Engineer: The binder covers a largely helical surface, with hydrophobic side chains and several acidic ones, on a carrier domain-containing protein from Gammaproteobacteria.

The target sequence is MTISSTTKEFILSCLEKVGVDNRKLAAIAQGADIYGPEGLLDSIHLVGFIAEMGEWMEARTEVSGSFFDILDGDLFENFKNINQIESLLSRRFSDVSFSS

The starting nanobody is EVQLVESGGGLVQAGGSLRLSCAASGFTVSDALMGWYRQAPGKQRVVVASIFKKGVTLYPDSVKGRFTISRDNAKNTVYLQMNSLKPEDTAVYYCAKLDLSYGIEYHWGQGTQVTVSS

A model of the two together, with the target as the first chain:
Amino acid sequence: MTISSTTKEFILSCLEKVGVDNRKLAAIAQGADIYGPEGLLDSIHLVGFIAEMGEWMEARTEVSGSFFDILDGDLFENFKNINQIESLLSRRFSDVSFSS
Amino acid sequence: EVQLVESGGGLVQAGGSLRLSCAASGFTVSDALMGWYRQAPGKQRVVVASIFKKGVTLYPDSVKGRFTISRDNAKNTVYLQMNSLKPEDTAVYYCAKLDLSYGIEYHWGQGTQVTVSS
């Protein structure tokens, strides 16, 4: 069995840490909206999720750049679902492995 | 014990400005994730500004360019400068501290009313 880690696994782990329940985690993994008019996260959990990702990035010296540049764009569009967040992270941090 | 006391709310005409203050005790604001949230009647409490430990700020599109969060470490106080106010900004505004040390925990102030007349 090959251990594999993906940007999506990182995203889901951060959501879990901020208290997103397993039902919502499963829906999000299947592409359900995270933030926006139909999003599963309220703004309180969204801020916590962003903070959790920032804590992870600060612990790794190889990503000492501007992690919070992810906040420059349209929050509804960039944080709409797991695929949009994955795309954002890949564009901004193309050399980073989000594996543990 | 964490305490957050908001002040500076009031009645203001559309297009006007207000500055909210959040006096904090029990912790140092520069060591924490601080934010301003608002709640209109019958609606959920939503973020309007956050300031992260390194000083980076977050604003939803609805207030970006009009609202500014800042902090004064000497006074252990967080501010929200609100410019170009609109009637839809009418809400109770809450200061919050987000603590990630033992899972996610929110500490809220009592709230301050902001009413924007057209």
């Amino acid at each position: 069995m090959t251990i594999s880690s993906t940007t999506k696994e990182f995203i889901l782990s951060c959501l879990e840490k901020v208290g997103v329940d397993n039902r919502k985690l499963a829906a999000i993994a299947q592409g359900a909206d995270i933030y926006g008019p139909e999003g599963l996260l309220d703004s309180i959990h969204l801020v916590g999720f962003i903070a959790e990702m920032g804590e992870w990035m600060e612990a790794r010296t190889e990503v000492s750049g501007s992690f919070f540049d992810i906040l420059d764009g349209d929050l509804f569009e960039n944080f709409k679902n797991i695929n949009q967040i994955e795309s954002l992270l890949s564009r901004r941090f193309s050399d980073v492995s989000f594996s543990s | 014990e964490v305490q957050l006391v908001e002040s500076g709310g009031g009645l203001v005409q559309a297009g006007g400005s207000l500055r909210l203050s959040c006096a904090a005790s029990g912790f140092t604001v520069s060591d924490a994730l601080m934010g301003w949230y608002r709640q209109a009647p019958g609606k959920q409490r939503v973020v309007v500004a956050s300031i992260f430990k390194k000083g980076v700020t977050l604003y939803p599109d609805s207030v970006k360019g009009r609202f500014t969060i800042s902090r004064d470490n000497a006074k252990n106080t967080v501010y929200l400068q609100m410019n170009s106010l609109k009637p839809e900004d009418t809400a109770v505004y809450y200061c919050a501290k987000l603590d990630l040390s033992y899972g996610i925990e929110y500490h809220w102030g009592q709230g301050t009313q902001v009413t924007v007349s057209s």

Analyst: All structures and outcomes here are computed predictions, with no binding measured. Numbering runs sequentially along each chain, not by an antibody scheme.

Engineer: What comes of the binder replacements F52V in CDR2 and L98Y in CDR3?

Analyst: Predicted binding is weaker. V52 keeps target F68 but loses I50 and A51, while Y98 trades target V47 for G48 and I44, hydrogen bonding to the latter's backbone. Binder K54 also loses its salt bridge to target E58.

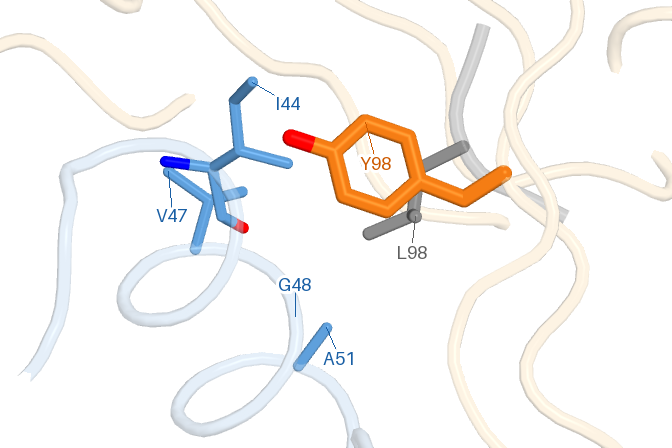
Binder L98Y beside target I44, V47 and G48, with the old side chain gray, the new orange and target residues blue. These views use one predicted model apiece and draw its polar contacts as dashes; the description keeps to bonds found in a majority of the models.

Engineer: And F52D with L33F in CDR1?

Analyst: Predicted binding hardly changes, so the start remains the incumbent. F33 leaves target V47 for A51, E55 and F68. D52 loses target I50 and A51 and nears the like-charged E58, but hydrogen bonds to S66. Gains and losses may cancel.

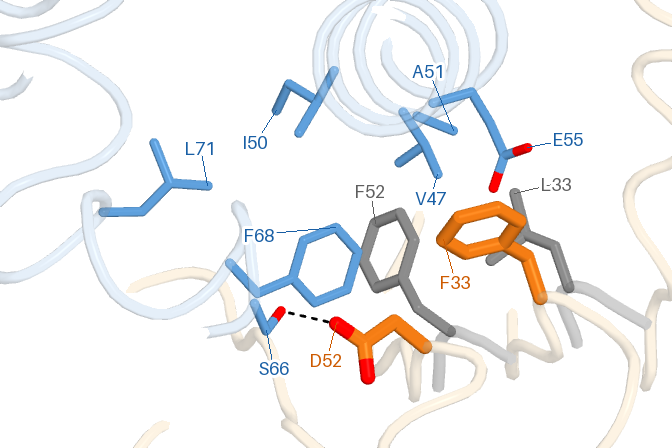
Binder F52D and L33F with target A51, E55, S66 and F68.

Engineer: What about F52L and L58I, both in CDR2?

Analyst: This variant has weaker predicted binding. L52 retains only target F68, and I58 holds target L71 but drops L75. Hydrophobic character apparently needs the shape to go with it.

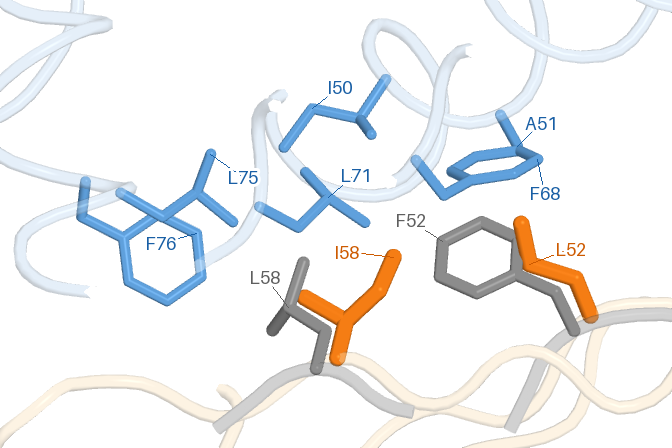
Binder F52L and L58I with target F68, L71 and L75.

Engineer: Suppose L58N comes with S50I, also in CDR2.

Analyst: Predicted binding is about level, and neither is kept. In a shifted pose, binder I50 rests against target V47, which serine only grazes. N58 preserves contact with target L71 and L75 and hydrogen bonds to their backbones, which may compensate for placing an amide there.

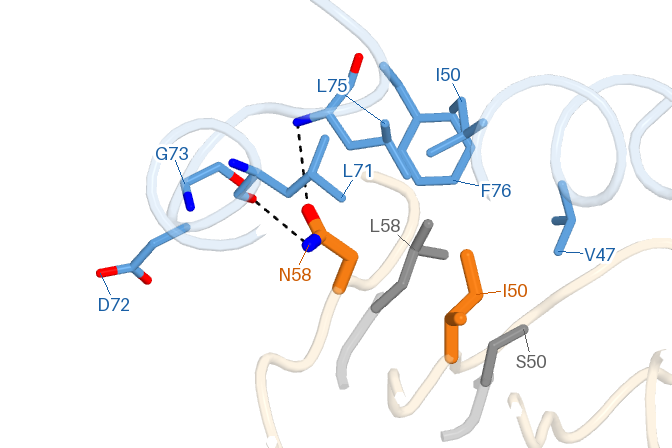
Binder L58N and S50I with target V47, L71 and L75.

Engineer: How does L58Y fare with Y106F in CDR3?

Analyst: Predicted binding is far weaker. Binder L58 ordinarily meets target L71 and L75, and binder Y106 meets target I44. The variant has no reliable placement, so its contacts cannot explain the result.

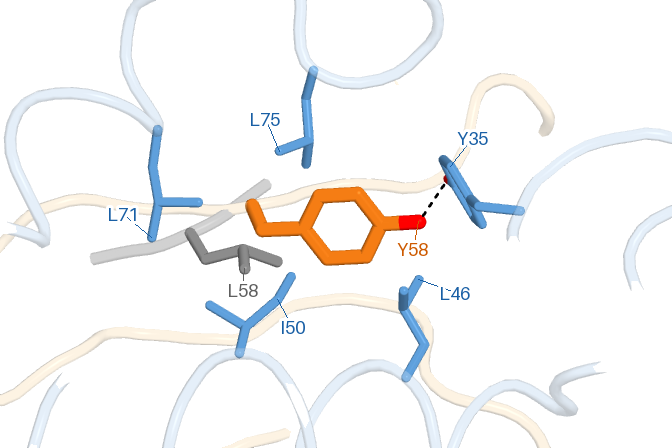
Binder L58Y with target I50, L71 and L75.

Engineer: And S50Y with I104V in CDR3?

Analyst: The pair weakens predicted binding. Y50 makes fuller contact with target V47, and V104 still touches target V18. Binder F52 exchanges target I50 for L71, but no clear cause emerges.

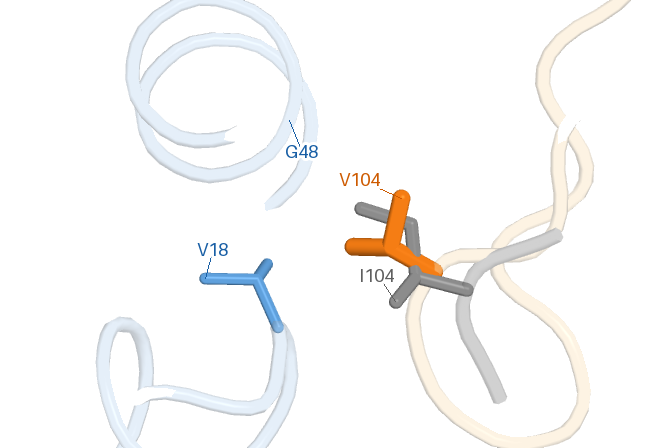
Binder I104V with target V18 and G48.

Engineer: What does I104L do alone?

Analyst: It strengthens predicted binding, and this variant becomes the incumbent. Isoleucine touches only target V18, whereas leucine also reaches H45 and G48. Branching farther from the backbone seems to fit this helical surface better.

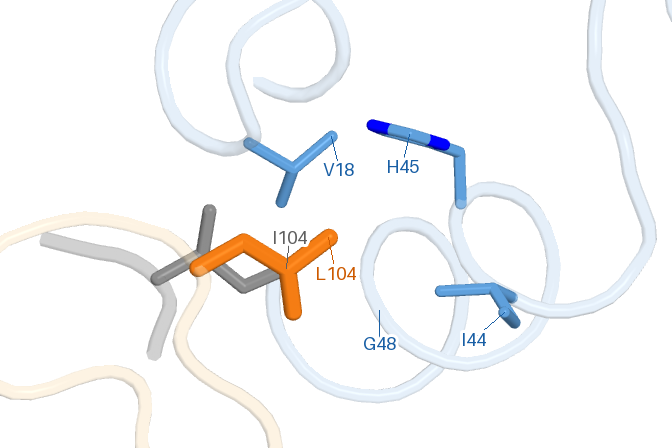
Binder I104L with target V18, H45 and G48.

Engineer: From there, what about L58F and L104Y?

Analyst: Predicted binding comes out weaker. F58 keeps target L71 and L75. Y104 loses target H45 while adding K17 and a hydrogen bond to E52. Either ring may be too bulky, despite the new contacts.

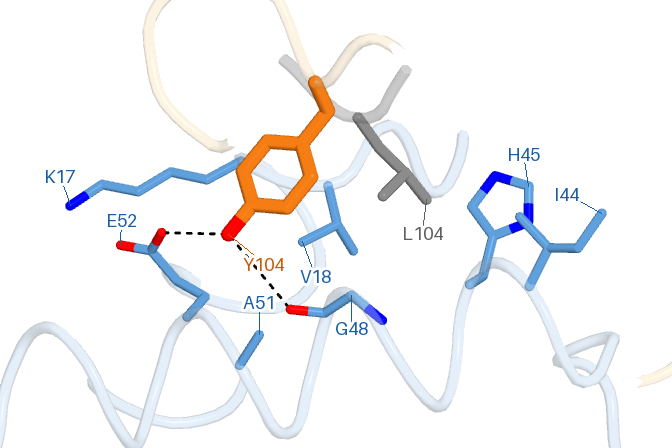
Binder L104Y with target K17, V18, H45 and E52.

Engineer: Take K54S in CDR2 with L100V in CDR3.

Analyst: Predicted binding is stronger, and both carry forward. S54 gives up the salt bridge to target E58 and just brushes F68. Where leucine meets target A51, V100 also meets G48 and E55. A snugger fit is plausible, though neither replacement can be credited alone.

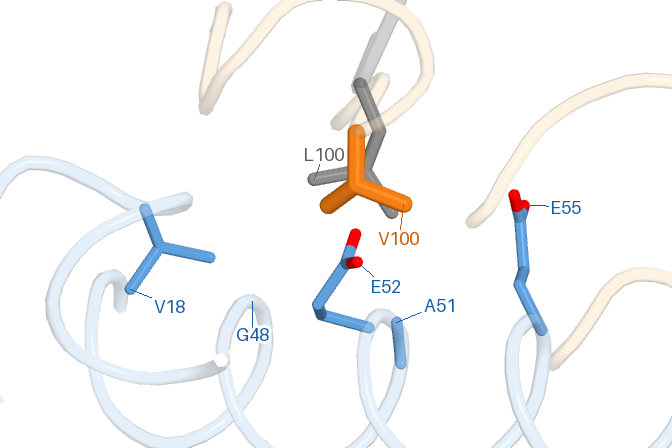
Binder L100V with target G48, A51 and E55.

Engineer: What happens with F52Y and L104I?

Analyst: Much weaker predicted binding results. Y52 loses target L71, which F52 reaches in the incumbent, and I104 loses target H45. Binder L58 and V100 lose target L75 and A51, respectively. Undoing the favorable leucine at 104 probably contributes.

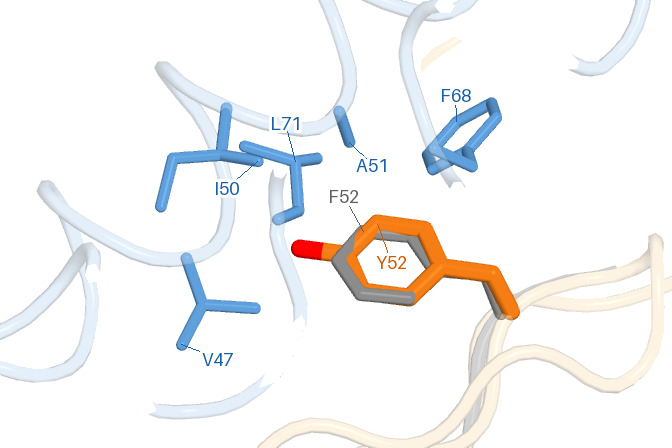
Binder F52Y with target I50, A51, F68 and L71.

Engineer: How about V100P and Y106L, both in CDR3?

Analyst: Together they make predicted binding weaker. P100 keeps target G48 but lets go of A51 and E55, while L106 still meets target I44. Binder G103 gains a backbone hydrogen bond with target K17, but binder K64 loses one to the backbone of target G73. Rigid proline may bend the loop away from part of the helix.

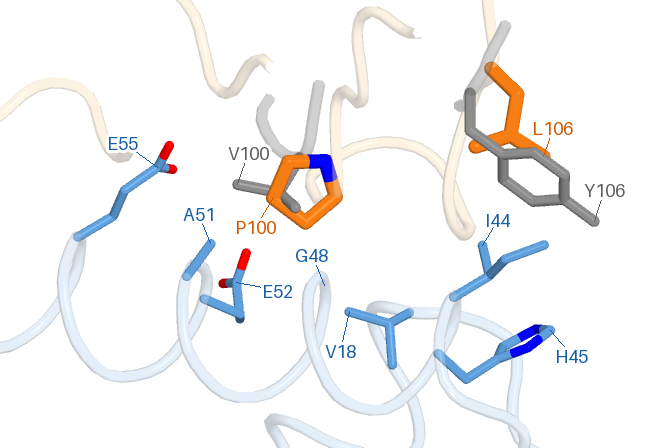
Binder V100P and Y106L with target I44, G48, A51 and E55.

Engineer: And F52Y with V56G, both in CDR2?

Analyst: Predicted binding grows stronger, making this variant the incumbent. Y52 keeps target I50, A51 and F68 and trades L71 for V47, hydrogen bonding to its backbone. G56 gives up most of valine's contact with target F68, while binder D61 gains a hydrogen bond to the backbone of target L75. Glycine may give tyrosine room to settle, but neither replacement is tested alone.

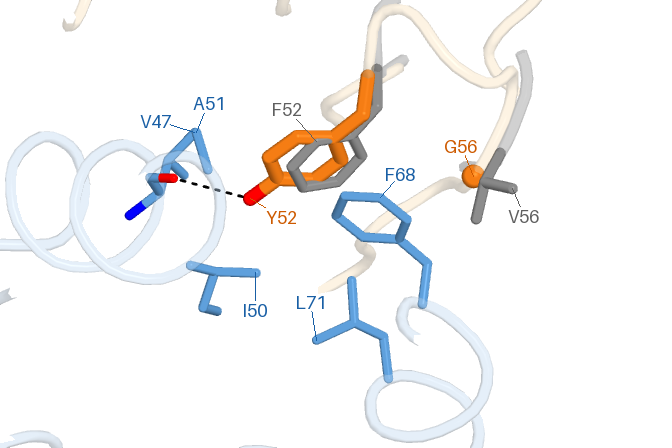
Binder F52Y and V56G with target V47, I50, A51 and F68.

Engineer: What follows from L58Q and Y106I?

Analyst: Binding is predicted to be far weaker. In the incumbent, L58 lies against target V47, L71 and L75, whereas Q58 meets L75 and F76. I106 stays on target I44. Binder Y52 and D61 both lose their hydrogen bonds to the target backbone. The longer amide may sit poorly in leucine's place, though I106 could share the blame.

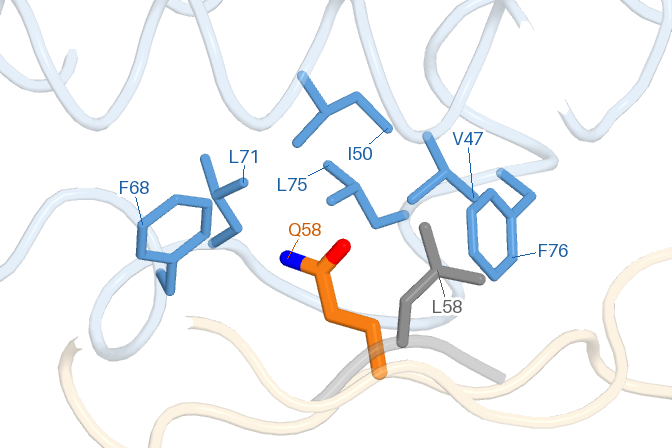
Binder L58Q with target V47, L71, L75 and F76.

Engineer: And L58V by itself?

Analyst: That one replacement leaves predicted binding much weaker. Valine retains target L75 but loses V47 and L71. Binder D61 loses its hydrogen bond to target L75, and binder V100 moves from target A51 toward V18. Valine seems too short to span this hydrophobic patch.

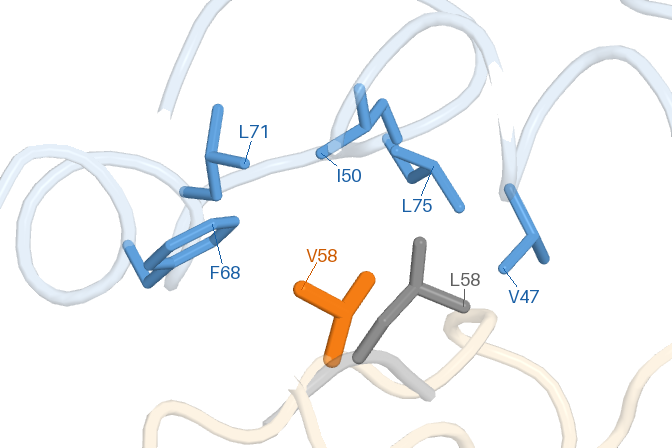
Binder L58V with target V47, L71 and L75.

Engineer: What does L104E do?

Analyst: Predicted binding turns weaker. The incumbent's leucine touches target V18, I44 and H45. Glutamate keeps only V18 and lies close to target E52, so lost packing and charge repulsion probably both matter.

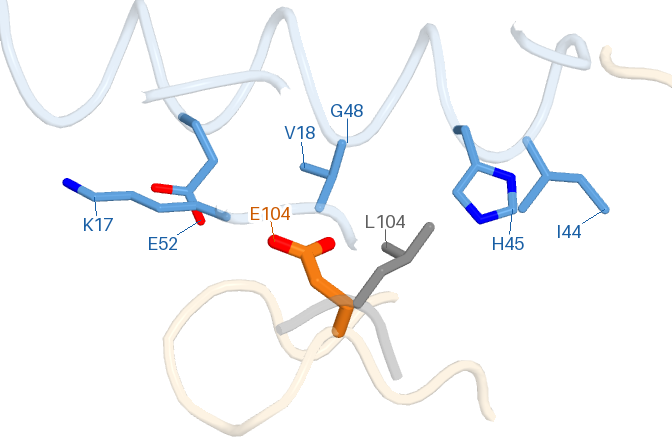
Binder L104E with target V18, I44, H45 and E52.

Engineer: Consider L33I in CDR1 with D99S in CDR3.

Analyst: The prediction is for weaker binding. I33 comes off target V47 and only skims A51 and E55, and binder L98 loses target I44. Neither aspartate nor serine at 99 makes lasting contact with the target, so any effect there is likely indirect.

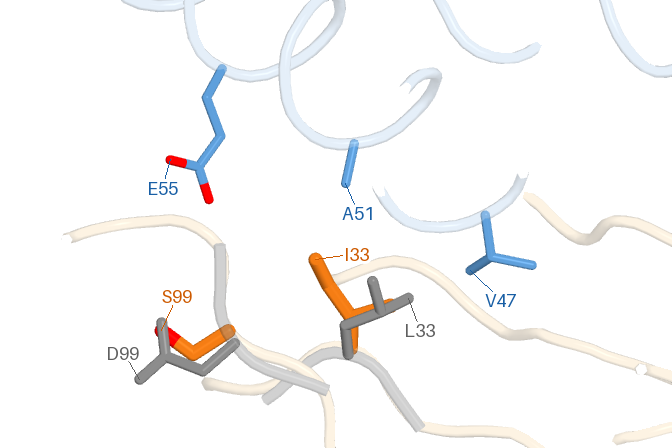
Binder L33I and D99S with target V47, A51 and E55.

Engineer: Which design is best overall?

Analyst: The one carrying F52Y, K54S, V56G, L100V and I104L, which has a confidently modelled interface and far stronger predicted binding than the start.

Its sequence is EVQLVESGGGLVQAGGSLRLSCAASGFTVSDALMGWYRQAPGKQRVVVASIYKSGGTLYPDSVKGRFTISRDNAKNTVYLQMNSLKPEDTAVYYCAKLDVSYGLEYHWGQGTQVTVSS

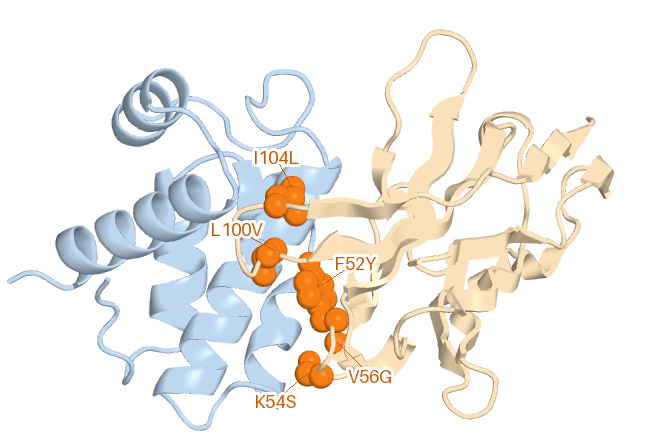
The whole final complex, with the target pale blue, the binder pale orange and side chains that differ from the start as orange spheres.

Engineer: So what does this target want from a binder?

Analyst: The predictions favor closely fitted hydrophobic side chains, supported by hydrogen bonds to the target backbone. Single replacements make the clearest case for leucine at binder 58, spanning target V47, L71 and L75, and at binder 104, against target V18, I44 and H45. Paired replacements support tyrosine at binder 52, alongside G56, to cover target V47, I50, A51 and F68, and valine at binder 100, alongside S54, to cover target G48 and A51.

Around these, binder L33, V47 and L98 rest on target V47, binder Y37, Y106 and W108 surround target I44, and binder K53 pairs with target E55. Binder D61 and K64 supply hydrogen bonds to the target backbone.

The predictions disfavor valine at binder 58 and an acid at binder 104, where isoleucine also trails leucine. With less certainty, because other replacements accompany them, they argue against rings at 58 or 104, glutamine or isoleucine at 58, valine or leucine at 52, proline at 100 and isoleucine at 33.